# Antibody Fv variants against a PIN domain-containing protein

The target was a PIN domain-containing protein from unclassified Bacteroidota: MKLLLDTQAFIWFSENDKSLSQKIKNEIEDTDNLIMVSIASLWEMTIKMGLGKLKLSCDIEKMIEKLYQNGFELLTILPDHLIKLSTLNLFHRNPFDRIIISQGLYENIRIISSDPIFDEYGVRRVWY

The starting Fv, with its heavy chain (HC) and light chain (LC) each numbered sequentially: VH: QVQLQQSGADLVRPGASVKLSCTASGFIYTSYLIHWVKQRPEQGLEWIGRIIIGRGAAKYAPKFQDKATLTADTSSNTAYLQLSSLTSEDTAVYYCGRISPGDSWGQGTTLTVSS VL: DIVMTQSQKLMSTSVGDRVSITCKASQIVGRYLAWYQQKPGQSPKPLIYLAKYRFTGVPDRFTGSGSGTDFTLTINNVQSDDLADYFCLQDWTARLTFGAGTKLELK

All structures and binding outcomes described here came from computation, and none was measured.

## HC G54D

HC G54, in CDR-H2, only grazed target Q69. With aspartate there, the variant ranked worse than the starting design, which remained the current lead. The complex could not be modelled reliably, so the cause was unclear.

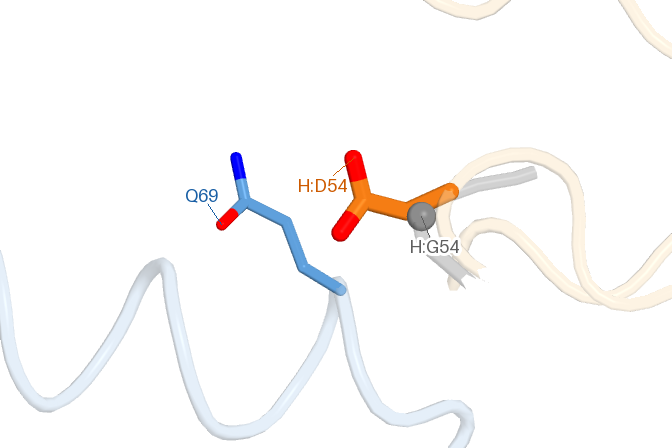
HC G54D beside target Q69, with the old residue in gray, the new one in orange and the target in blue. Each close-up shows one of several predicted models, with close polar atoms joined by dashes; the description keeps to bonds found in a majority of the models.

## HC I52L/R98L and LC Y32F

HC I52, in CDR-H2, rested on target G71, while HC R98, in CDR-H3, had no lasting target contact. LC Y32, in CDR-L1, lay against target K2 and hydrogen-bonded to target E107. Together the substitutions were predicted to weaken binding greatly and were dropped. No dependable pose emerged. Phenylalanine lacks tyrosine's hydrogen-bonding hydroxyl, but either leucine could also have been responsible.

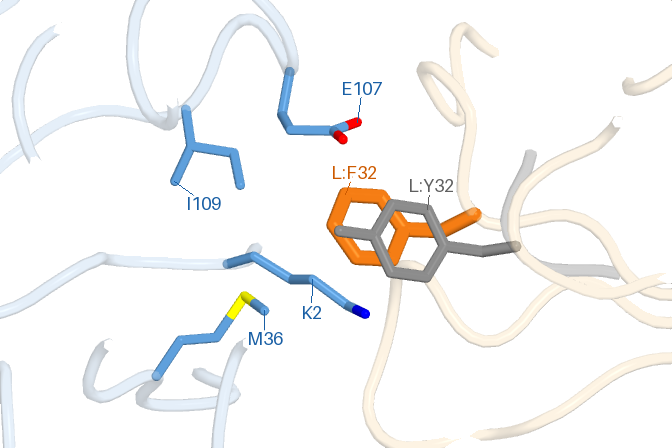
LC Y32F with target K2, M36, E107 and I109.

## HC S31T

HC S31, in CDR-H1, lightly touched target Y68 and G71. The threonine variant ranked far worse, and serine stayed. Its binding geometry was uncertain, and serine's faint contacts did not explain so large a cost for one added methyl group.

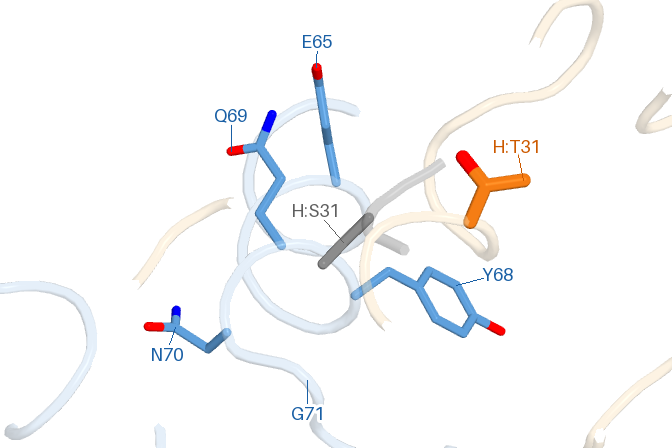
HC S31T laid onto the earlier design's pose, near target E65, Y68 and G71.

## LC A51G

LC A51, in CDR-L2, made no persistent contact with the target. Glycine was predicted to be harmless but offered no gain, so it was not kept. It made no steady contact either, suggesting that the methyl group mattered little to recognition.

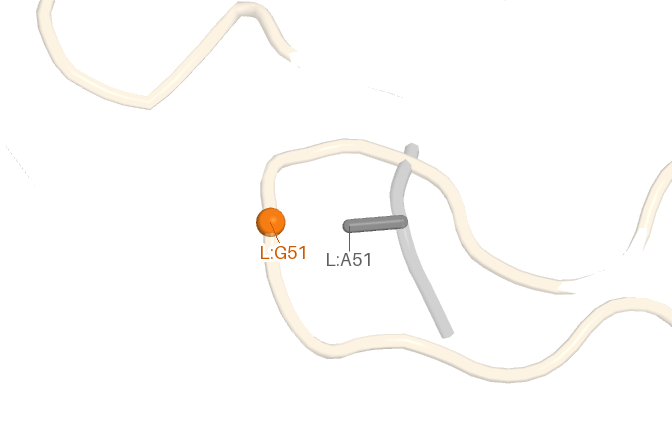
LC A51G, with no target residue close enough to be drawn.

## HC I52Y

HC I52, which sat against target G71, was next replaced by tyrosine. This was predicted to be very harmful, and the current lead stood. The variant could not be placed with confidence. Glycine allows a close approach to the target backbone, and a large ring may not have fitted there.

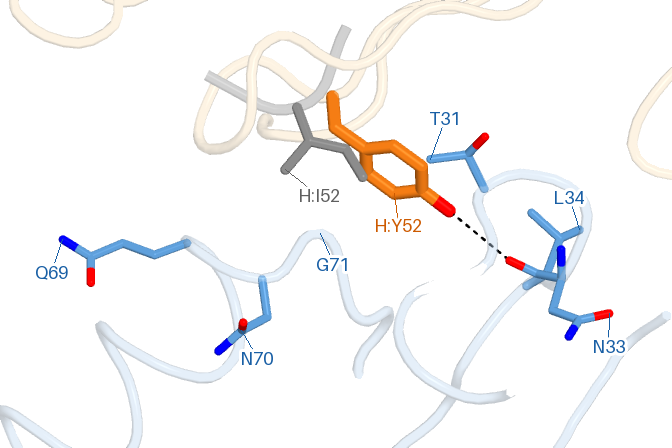
HC I52Y with target T31, N33, L34, Q69, N70 and G71.

## LC Y53V

LC Y53, in CDR-L2, leaned on target L78. Valine was predicted to weaken binding sharply and was discarded. There was no reliable structure to inspect, but a short, branched side chain plausibly could not reach the leucine that the aromatic ring had covered.

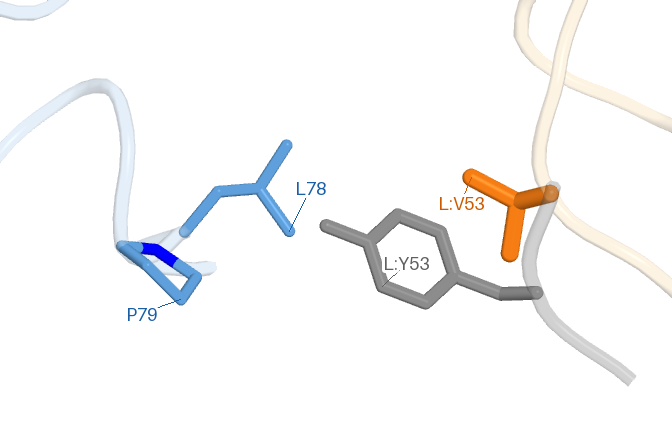
LC Y53V beside target L78 and P79.

## LC Y32W

Tryptophan replaced LC Y32, the partner of target K2 and E107. The variant ranked about level with the current lead and was not adopted. The indole lay against target K2, M36 and I109 but lacked the hydrogen bond to E107. Elsewhere, HC T30, HC P101 and LC A94 picked up target Y68, E73 and D32, respectively, while HC Y29 lost target E61. Broader packing may have offset the lost interactions.

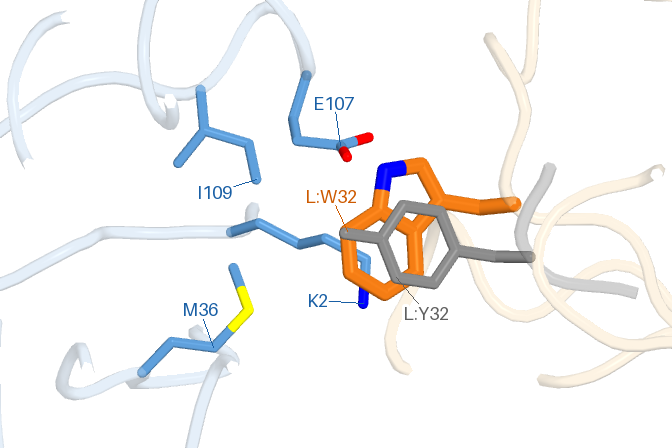
LC Y32W among target K2, M36, E107 and I109.

## HC Y29F and LC R31Y/Y32H

HC Y29, in CDR-H1, contacted target E61, I64 and Y68. In CDR-L1, LC R31 lay against target Y106 and formed a salt bridge with target E107, while LC Y32 engaged target K2 and E107. The combination ranked far worse and was set aside. It gave no trustworthy pose, and the penalty could not be assigned to any one substitution.

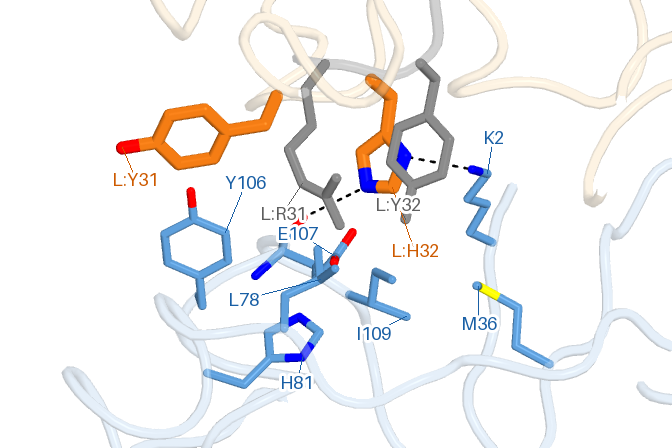
LC R31Y/Y32H with target residues including K2, Y106, E107 and I109.

## LC Y32H

Histidine was then introduced alone at LC Y32, facing target K2 and E107. It was predicted to strengthen binding greatly, and the variant became the current lead.

LC H32 kept the packing against target K2 and hydrogen-bonded to both K2 and the backbone of target E107. LC L50 now touched target E107, while LC Y53 reached target P79 and hydrogen-bonded to the backbone of target D80. The compact imidazole can both donate and accept hydrogen bonds, which probably suited a site between a lysine and exposed backbone. The preceding variant's penalty therefore seemed to involve one or both of its other substitutions.

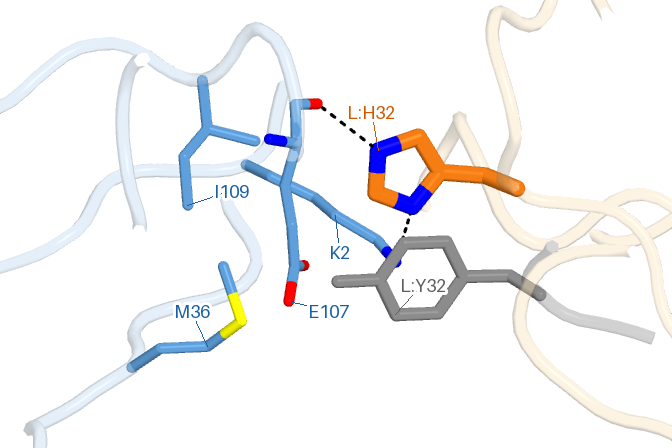
LC Y32H with target K2, M36, E107 and I109.

## HC R50L/R55A and LC H32Q

In CDR-H2, HC R50 hydrogen-bonded to the target backbone at T31, and HC R55 did so at E29 and N70. LC H32 linked target K2 and E107. Replacing all three was predicted to be highly harmful, and they were retained. No convincing pose was found. Removing several bonds to the target backbone at once was a plausible cause, although the individual effects could not be separated.

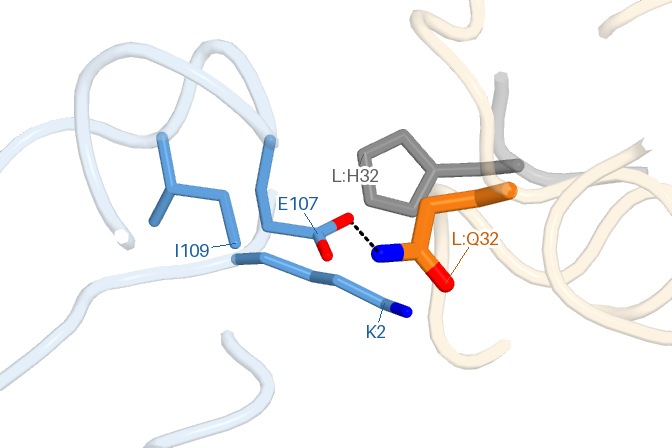
LC H32Q near target K2, E107 and I109.

## HC P101R

HC P101, in CDR-H3, only brushed target E73 and L74. The arginine variant ranked better and took over as the current lead. HC R101 formed a salt bridge with target E107, and HC I52 gained contact with target N70. The new ion pair apparently outweighed the cost of bringing a positive charge close to target K2.

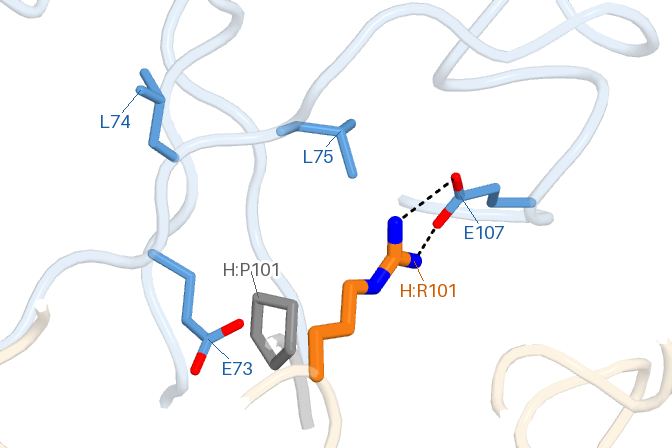
HC P101R with target E73, L74, L75 and E107.

## HC R101Q

HC R101, paired with target E107 and close to target K2, was changed to glutamine. Binding was predicted to weaken greatly, so arginine was kept. Glutamine merely skimmed target L74, L75, T76 and E107, and LC R31 lost a hydrogen bond to target Y106. As with proline, there was no salt bridge, which suggested that this position depended on positive charge and reach.

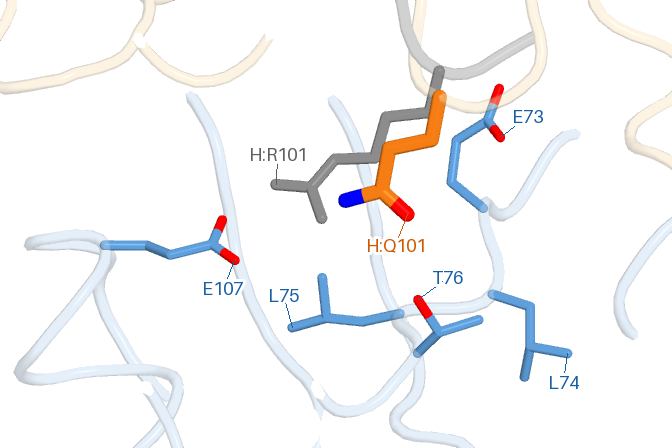
HC R101Q with target E73, L74, L75, T76 and E107.

## HC I28R/Y32R and LC R31L

In CDR-H1, HC I28 scarcely reached target Y68, while HC Y32 lay against target Y68 and Q69 and shared a backbone-to-backbone hydrogen bond with Y68. LC R31 both packed against and hydrogen-bonded to target Y106. The set was predicted to be helpful, and all three substitutions entered the current lead.

HC R28 formed salt bridges with target E61 and E65. HC R32 kept only the packing against target Y68, and LC L31 only that against target Y106. HC S31 gained a hydrogen bond to target E73, and HC I52 lost target N70. Matching arginine to glutamates one helical turn apart was a plausible source of the gain, but no variant isolated it.

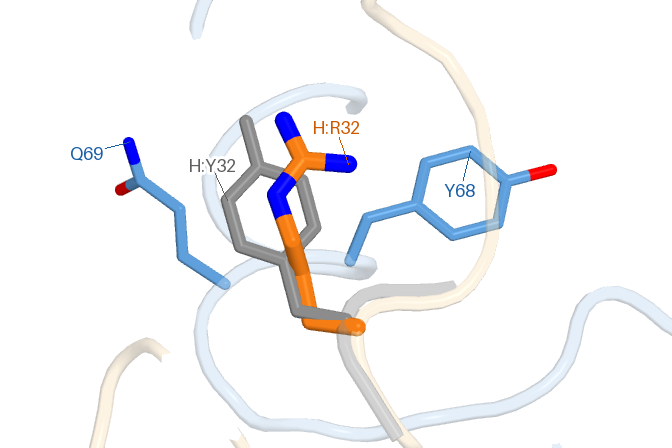
HC Y32R beside target Y68 and Q69.

## HC I52T/R55N and LC D91E

HC I52 covered target G71, and HC R55 contacted target E29 and N70, hydrogen-bonding to the E29 backbone. LC D91, in CDR-L3, held target K2 through a backbone hydrogen bond and a salt bridge. The variant ranked about the same, leaving the current lead in place.

Threonine preserved the contact with target G71, consistent with a preference for compact side chains there. Asparagine only grazed target Q69 and N70, and glutamate kept just the backbone bond to target K2. HC Y29 lost target Y68, while HC L33 gained target E73. The contacts did not readily explain why these losses cost so little.

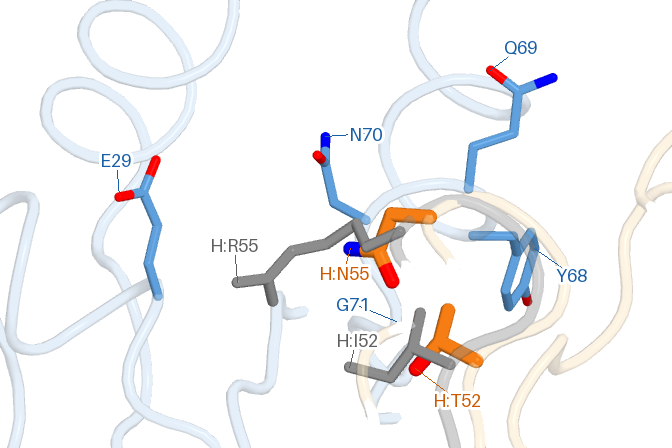
HC I52T/R55N with target E29, Y68, Q69, N70 and G71.

## HC Y29V/S31N/G54D

HC Y29 lay across target E61, I64 and Y68 and hydrogen-bonded to E61. HC S31 bonded to target E73, and HC G54 just reached target Q69. Together the substitutions were predicted to be harmless, though they brought no benefit and were not carried forward.

HC V29 and N31 made only glancing contact with target Y68, whereas HC D54 settled against target Q69. HC R101 added a salt bridge with target E73 and packing against target L75, perhaps compensating for the CDR-H1 losses. Because HC G54D alone had ranked worse in the starting design, its effect may have depended on context or been masked here.

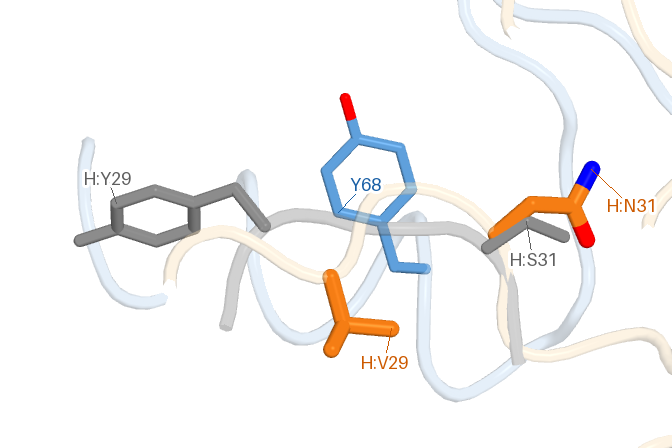
HC Y29V/S31N near target Y68, with the old binder laid onto the new pose.

## LC H32K

LC H32 hydrogen-bonded to target K2 and the E107 backbone and rested against target K2 and I109. Lysine ranked worse, so histidine remained. LC K32 kept the backbone bond and added packing and a salt bridge with target E107, while HC A57 and LC W92 gained contacts with target T31 and N108, respectively. However, the hydrogen bond to target K2 gave way to a meeting of like charges. That exchange probably outweighed the gains, even though HC R101 no longer sat close to K2.

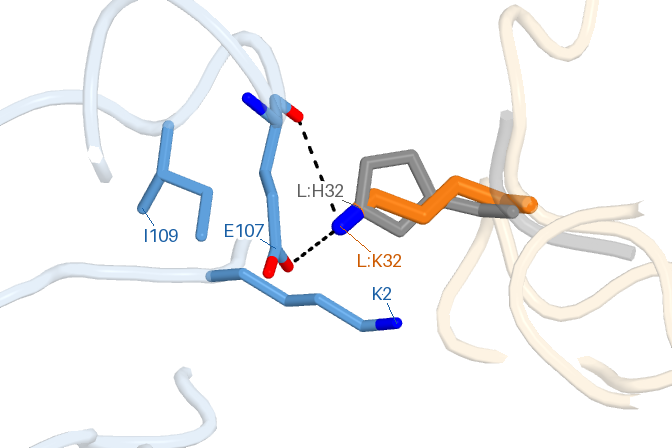
LC H32K with target K2, E107 and I109.

## HC I28R/Y32R/P101R and LC R31L/Y32H

The best design overall carried these five substitutions, ranked far better than the start and had a confidently predicted interface.

Its sequence: VH: QVQLQQSGADLVRPGASVKLSCTASGFRYTSRLIHWVKQRPEQGLEWIGRIIIGRGAAKYAPKFQDKATLTADTSSNTAYLQLSSLTSEDTAVYYCGRISRGDSWGQGTTLTVSS VL: DIVMTQSQKLMSTSVGDRVSITCKASQIVGLHLAWYQQKPGQSPKPLIYLAKYRFTGVPDRFTGSGSGTDFTLTINNVQSDDLADYFCLQDWTARLTFGAGTKLELK

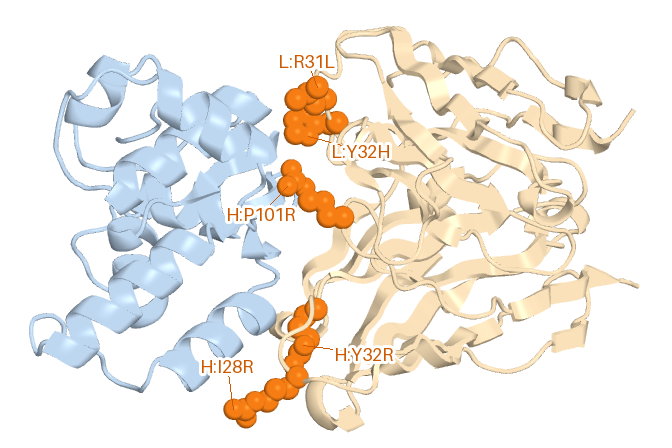
The whole final complex, with the target in pale blue, the binder in pale orange and the side chains that differ from the start as orange spheres.

## What the predictions favored

The clearest preferences centered on target K2 and E107. The predictions favored histidine at LC 32, a compact ring able to hydrogen-bond to both, and a long, positive side chain at HC 101 to pair with E107. Lysine at LC 32 and glutamine at HC 101 were disfavored, and tryptophan at LC 32 offered nothing over tyrosine.

Along the target helix bearing E61, E65 and Y68, arginines at HC 28 and 32 were favored as a set with leucine at LC 31, which lay against target Y106. Tyrosine at LC 53 suited target L78, P79 and D80, and a compact, branched residue at HC 52 suited target G71. HC K59 and LC K52 supplied salt bridges to target D32 and D80, although neither was varied.

The predictions argued against a bulky ring at HC 52, valine at LC 53, threonine at HC 31, aspartate alone at HC 54, and the joint replacement of HC R50, HC R55 and LC H32. HC Y29 and R55 could each be exchanged in one combination without predicted cost, so extensive contact alone did not mark a residue as essential.